# Side chains at a minibinder interface with a PAS domain protein

A tryptophan, the only one in the target sequence, marked the binding site on this PAS domain-containing protein from Micromonosporaceae. It lay in a helix, and the site extended over a loop bearing a glutamate and across neighbouring strands.

Target sequence: MAHVELSVSEPLAGPDRDAPPEPEGSLSRWARAVAGAAEPCLVLDGVFEIVAVSPAASRLLGFPDEESAIGQRLSVIPLVDFTSPPVPLPEGDLEKVPPRLAYSSGRLARGLLRVQTETEVHTIDAVATPILEGDKPVGSLTFFSRI

Starting minibinder, 92 residues: SKYEEFKKKFSPSSMEFLERMISFYRFIQMTNEDPDVSEEQKEELKNLLRENASRDWKKLYKELIEDGFYEEAEYIKKEFEKADKEKVDVYL

The binder met this surface with its second and third helices and the loop between them. All structures were computed, and effects on binding were inferred from how those models scored, without any measurement. Each mutant was made from the best design so far, called the template, and compared with it.

## 1. p.Leu49Lys

Leu49, in binder helix 3, rested against target Phe143. With lysine there, predicted binding was reduced, and the template was kept. No reliable pose emerged, but a charged amine was probably a poor substitute for leucine in a nonpolar contact.

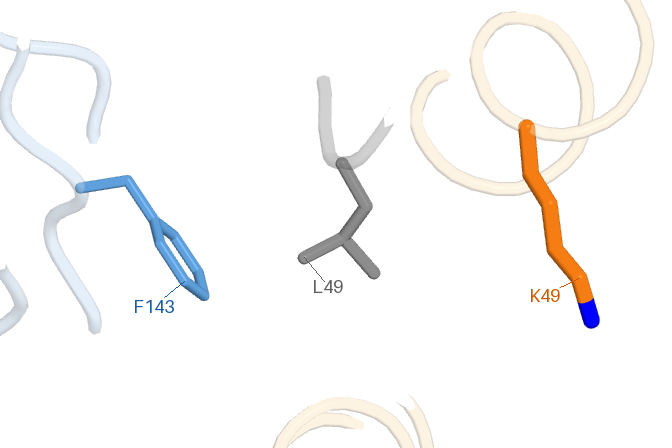
The p.Leu49Lys mutant is overlaid on the template's pose, with the old side chain gray, the new one orange and target Phe143 blue. Here and below, any dashes link polar atoms that lie close in one sampled model; the text counts only contacts that most of the models share.

## 2. p.Phe27Ala

From helix 2, binder Phe27 reached target Trp30, Ala33, Val34, Ala37, Glu39, Cys41 and Phe143. The alanine mutant was predicted to bind more weakly and was dropped. It could not be placed with confidence, suggesting that this template depended on the ring's broad contact.

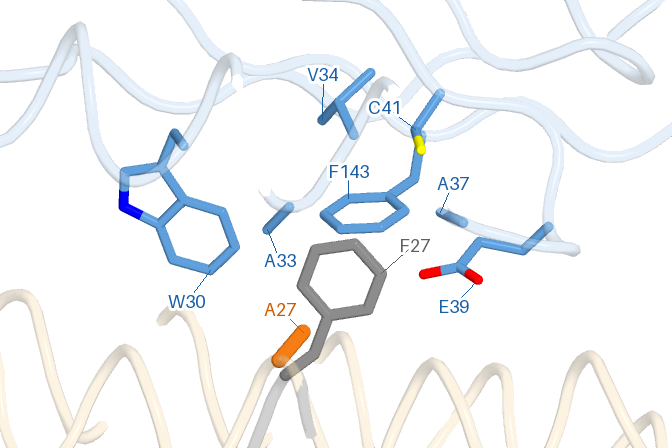
The p.Phe27Ala site is shown among target residues including Trp30, Cys41 and Phe143.

## 3. p.Ser23Arg

Binder Ser23, in helix 2, sat against target Ala38 and hydrogen-bonded to its backbone. Arginine was predicted to impair binding and was not retained. The pose was uncertain, though so long a side chain may have lacked room beside the target loop.

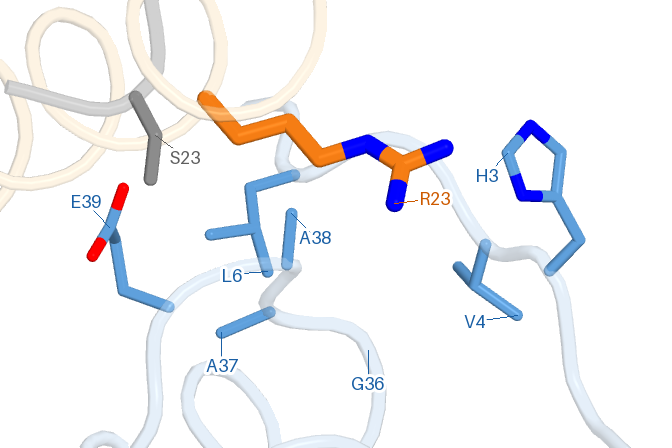
Target residues around p.Ser23Arg include Gly36, Ala37, Ala38 and Glu39.

## 4. p.Ser23Thr

The same serine, with its bond to target Ala38, was next exchanged for threonine. Predicted binding was unchanged, so serine stayed. Threonine preserved the backbone bond and touched target Ala37 and Glu39, while some contacts elsewhere lapsed. Taken with the arginine result, this suggested that a small hydroxyl side chain suited the position.

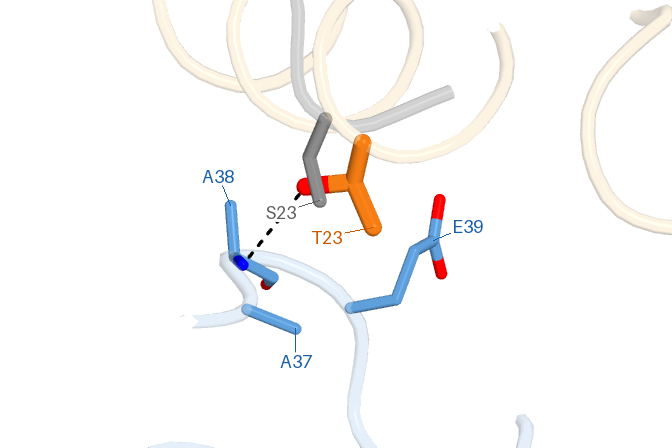
The p.Ser23Thr mutation appears beside target Ala37, Ala38 and Glu39.

## 5. p.Arg26Lys

Arg26 of binder helix 2 only grazed target Gly36. The lysine mutant was equivalent by the score and was not adopted. Lysine leaned on target Ala33, but exchanging one flexible, positive side chain for another at the margin apparently mattered little.

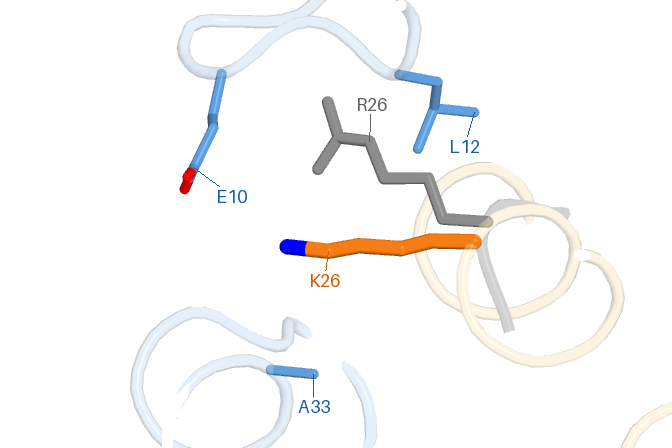
For p.Arg26Lys, the template is overlaid on the mutant's pose near target Glu10, Leu12 and Ala33.

## 6. p.Asp56Tyr

Binder Asp56, in helix 3, had no consistent contact with the target. Predicted binding was improved by tyrosine, and this mutant became the template.

The tyrosine had no consistent partner in this model either. The binder shifted, however, bringing its Phe24 against target Glu39 and Phe143, while its Asp34 lost a hydrogen bond to target Trp30. The benefit may have been indirect, since contacts at the mutated position did not explain it.

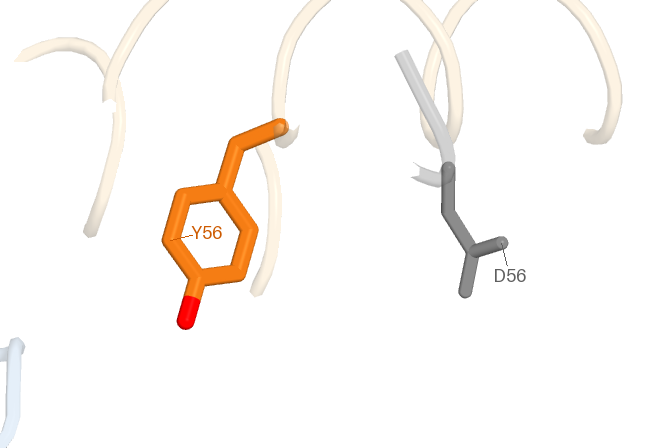
For p.Asp56Tyr, the earlier binder is overlaid on the mutant's pose, with no target residue near enough to draw.

## 7. p.Thr31Val

In helix 2, binder Thr31 made only glancing contact with target Trp30. Valine left predicted binding unchanged, and the template stood. Replacing the hydroxyl with a methyl gave fuller contact with the tryptophan, but seemingly too little to matter.

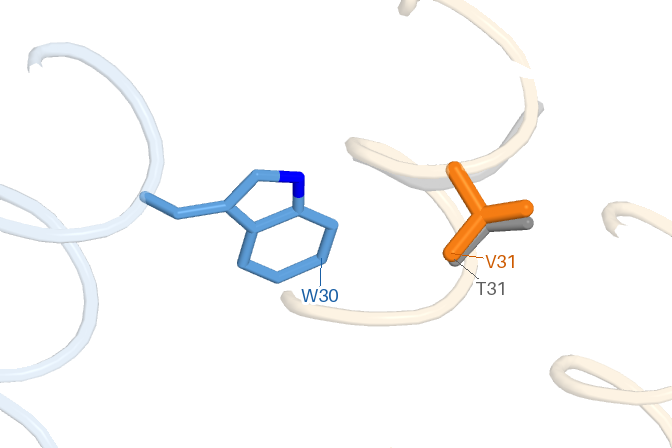
Target Trp30 is drawn beside p.Thr31Val, with the template overlaid on the mutant's pose.

## 8. p.Asn52Lys

Binder Asn52, in helix 3, had initially hydrogen-bonded to target Ser145 but only brushed it in the current template. The lysine mutant was predicted to bind much more tightly and was carried forward.

Lys52 formed a hydrogen bond to Ser145, despite lying near the like charge of target Arg110. The pose moved as well: binder Arg20 traded contact with target Ala38 for a salt bridge to Glu39, and binder Asp34 lost its salt bridge to target Arg29. Lysine's longer reach probably helped deliver a hydrogen-bond donor to the target strand.

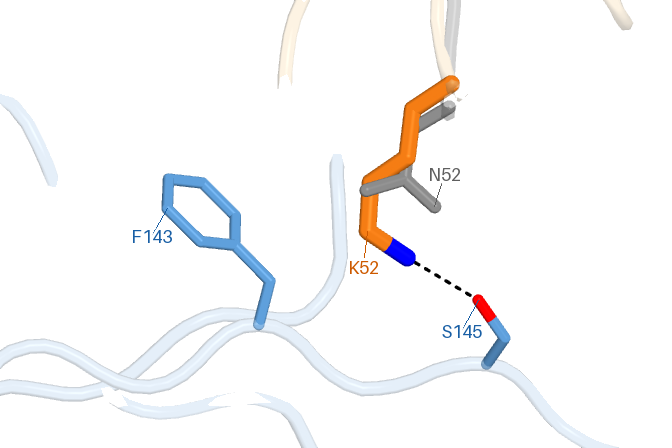
The p.Asn52Lys mutation is shown with target Phe143 and Ser145.

## 9. p.Phe24Leu

Phe24, in binder helix 2, lay against target Glu39. By the score, the leucine mutant was far superior, and it became the template.

Leucine touched the same glutamate, so the differences lay elsewhere. Binder Ser23 gained contact with target Ala37, while binder Arg20 gave up its salt bridge, returned to target Ala38 and approached the positive Arg59. A smaller hydrophobic side chain may have let the helix settle against the loop, although the contacts did not account for the size of the gain.

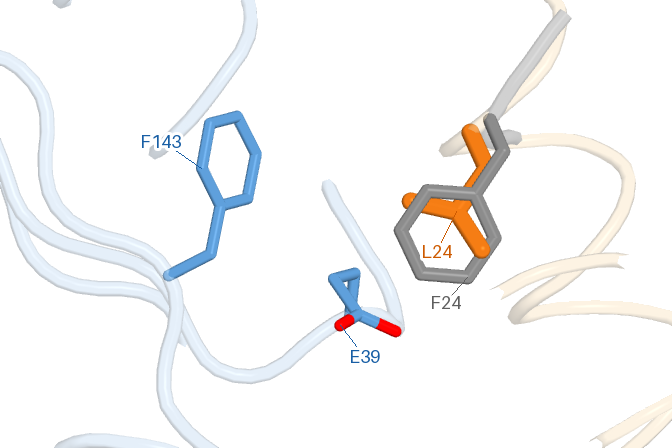
Target Glu39 and Phe143 are drawn next to p.Phe24Leu.

## 10. p.Glu44Leu

Binder Glu44, in helix 3, rested on target Leu108. Predicted binding was about the same with leucine, so glutamate remained. The new side chain scarcely reached Leu108, while binder Gln41 moved its hydrogen bond from the backbone of target Gly106 to that of Leu108 and met Arg107. Without a close fit, extra hydrophobicity seemed to offer nothing.

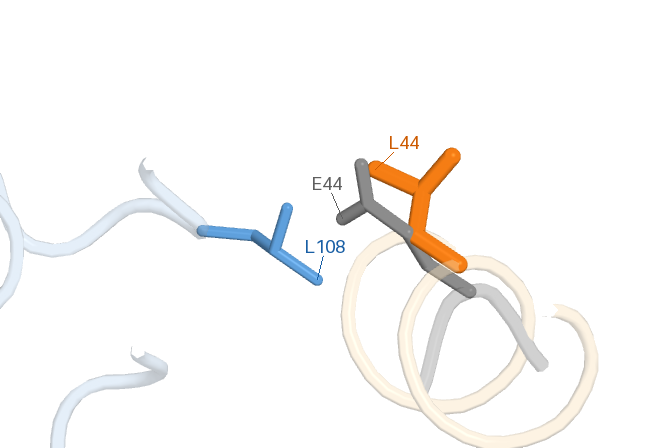
The p.Glu44Leu site is shown with target Leu108.

## 11. p.Phe27Ser

Binder Phe27 still contacted target Trp30, Ala33, Ala37, Glu39, Cys41 and Phe143. With serine in its place, predicted binding was unchanged, and the template kept phenylalanine.

Serine retained only the Trp30 and Phe143 contacts, while binder Ser23 gained a hydrogen bond to the backbone of target Glu39. That bond, or the mutations adopted since the alanine mutant, may have cushioned the loss of the ring. Because alanine and serine were tried in different templates, the effects of side chain and background could not be separated.

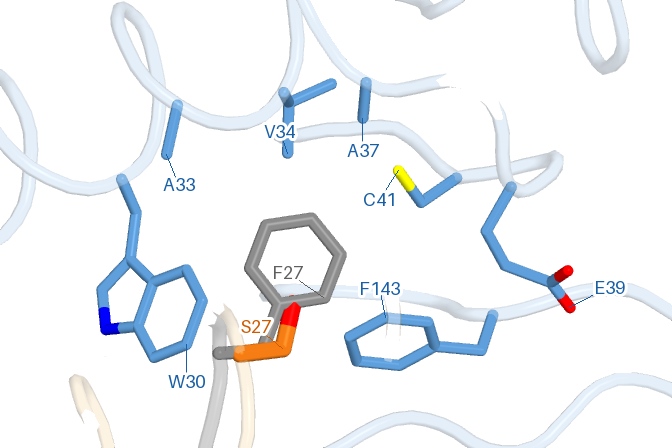
The p.Phe27Ser site appears among target residues including Trp30, Ala33 and Phe143.

## 12. p.Lys52Leu

By now, binder Lys52 formed a salt bridge with target Glu39, lay against Phe143, and hydrogen-bonded to Ser145 and the backbone of Phe144. Leucine was predicted to impair binding, so lysine stayed.

In a shifted pose, leucine only skimmed Glu39, Phe143 and Ser145. The position appeared to reward length combined with a positive, hydrogen-bonding tip, which neither leucine nor asparagine could supply.

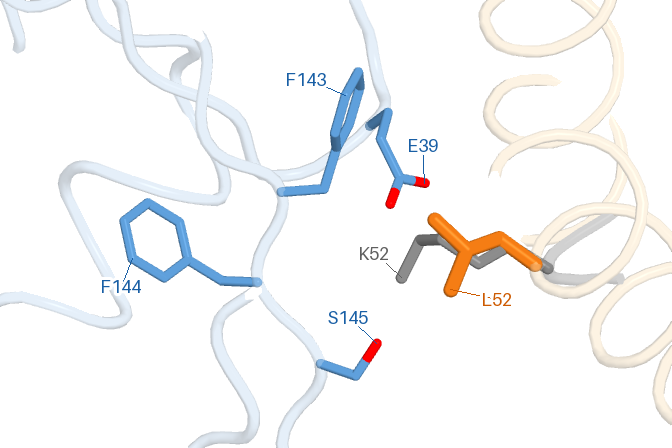
The p.Lys52Leu mutation is drawn with target Glu39, Phe143, Phe144 and Ser145.

## 13. p.Asp36Asn

Asp36, in the binder's connecting loop, touched target Leu132, Glu133 and Gly134 and hydrogen-bonded to the Gly134 backbone. The asparagine mutant was level with the template by the score and was set aside. It kept that bond and added others to target Ser26 and the Leu132 backbone. Such bonds compete with water, which may explain why they brought no clear gain.

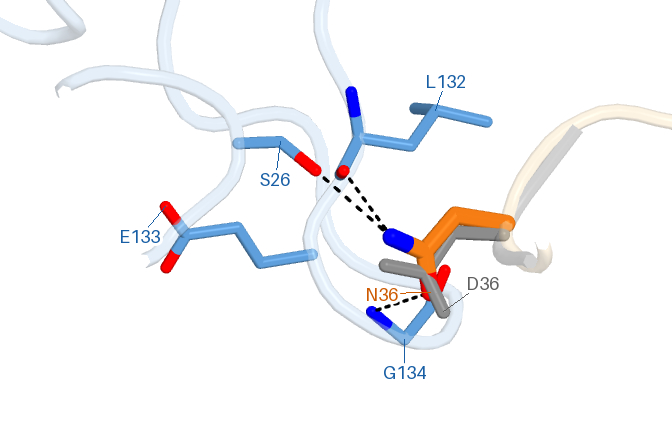
Target Ser26, Leu132, Glu133 and Gly134 are shown around p.Asp36Asn.

## 14. p.Arg55Met

Binder Arg55, in helix 3, had marginal contact with target Ser145. Methionine made no appreciable difference to predicted binding and was not kept. It found no regular partner on the target, consistent with a peripheral position.

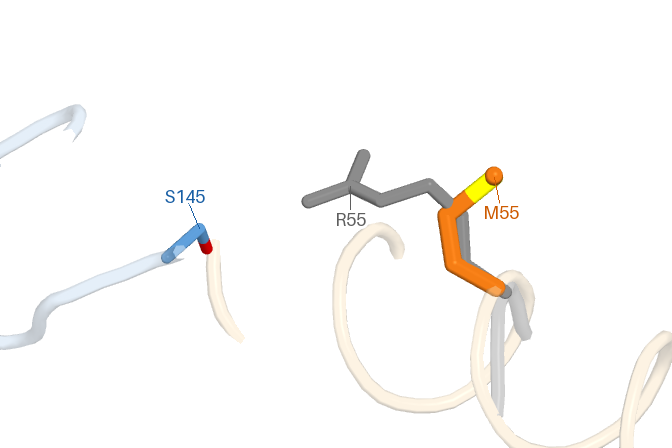
The p.Arg55Met site appears with target Ser145.

## 15. p.Arg20Val

In helix 2, binder Arg20 lay across target Ala38 and Pro40, near the like charge of Arg59. Predicted binding was greatly reduced by valine, and arginine was retained.

Valine reached only Ala38. Binder Ser23 also lost contact with target Ala37, and binder Tyr56 lost the hold it had by now acquired on target Glu39. A short, branched side chain probably supported the loop too poorly for any relief of charge repulsion to compensate.

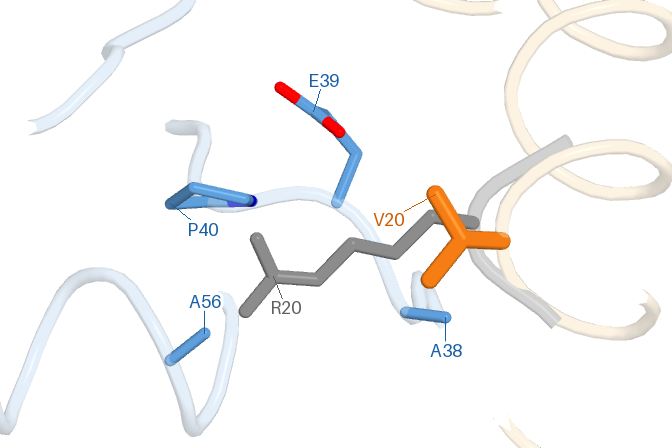
The p.Arg20Val mutation is shown with target Ala38, Glu39, Pro40 and Ala56.

## 16. p.Tyr56Asn

In this template, binder Tyr56 leaned against target Glu39 and hydrogen-bonded to it. The asparagine mutant was inferior by the score, so tyrosine stayed.

Asparagine hardly reached the glutamate, and a new salt bridge from binder Arg20 to Glu39 did not make up the difference. Since both aspartate and neutral asparagine fared worse than tyrosine, the advantage probably involved size and reach, beyond simply removing a negative charge.

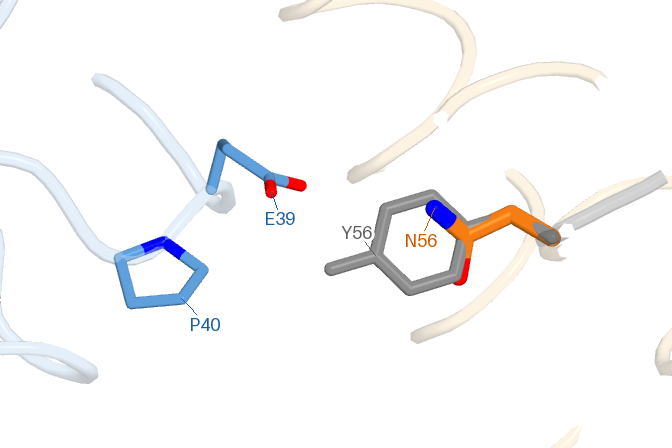
Target Glu39 and Pro40 are drawn beside p.Tyr56Asn.

## 17. p.Arg20Leu

Binder Arg20, still spanning target Ala38 and Pro40, was changed to leucine. This mutant was predicted to bind more weakly and was discarded.

Like valine, leucine touched Ala38 but missed Pro40, though the penalty was smaller. Binder Ser23 also switched its hydrogen bond from the backbone of target Ala38 to that of Glu39. Both replacements pointed to arginine's length as useful, although neither separated length from charge.

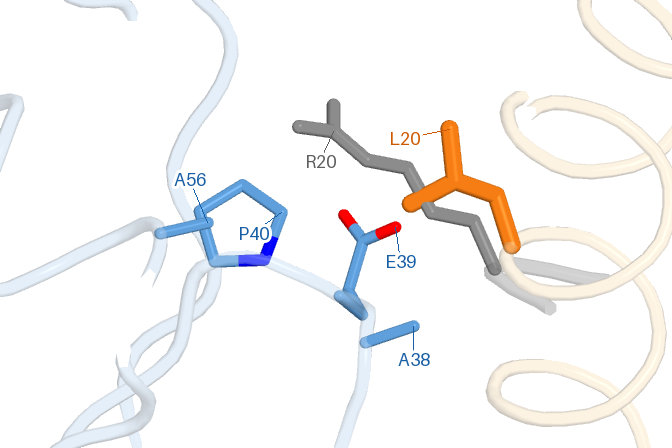
The p.Arg20Leu site is shown with target Ala38, Glu39, Pro40 and Ala56.

## The resulting design and the target's preferences

The best design overall was mutant 9, carrying p.Phe24Leu/p.Asn52Lys/p.Asp56Tyr. It was far superior to the starting design by the score, and its interface was predicted with confidence.

Final sequence: SKYEEFKKKFSPSSMEFLERMISLYRFIQMTNEDPDVSEEQKEELKNLLREKASRYWKKLYKELIEDGFYEEAEYIKKEFEKADKEKVDVYL

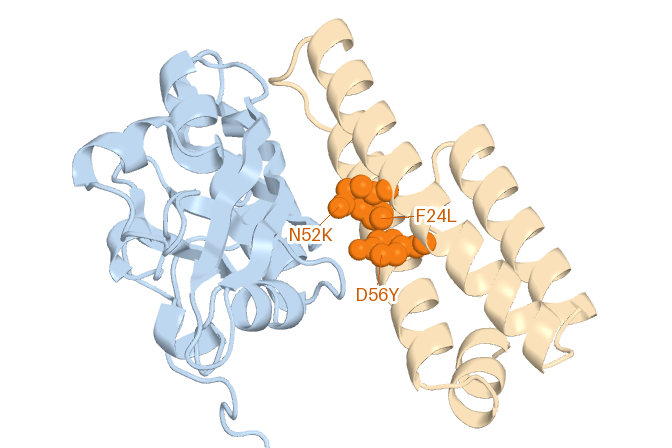
The whole final complex is shown with the target pale blue, the binder pale orange and the side chains that differ from the start as orange spheres.

The predictions favored a binder that held the target loop from Ala37 to Pro40 with both helices. On binder helix 2, this meant a long arginine at 20, a small serine or threonine at 23, and leucine over phenylalanine at 24. On helix 3, it meant lysine at 52, linking target Glu39 to the strand around Ser145, and tyrosine at 56, reaching the same glutamate.

Nonpolar contact with target Trp30 and Phe143 came from binder Phe27, assisted by Met30 at the tryptophan and Leu49 at the phenylalanine. The ring at 27 remained the safer choice, although the final template tolerated serine. Binder positions 26, 31, 36, 44 and 55 each accepted the one alternative tried without clear benefit. The predictions argued against shorter aliphatic residues at 20, bulky arginine at 23, lysine at 49, leucine or asparagine at 52, short polar residues at 56 and, at least in the starting design, alanine at 27.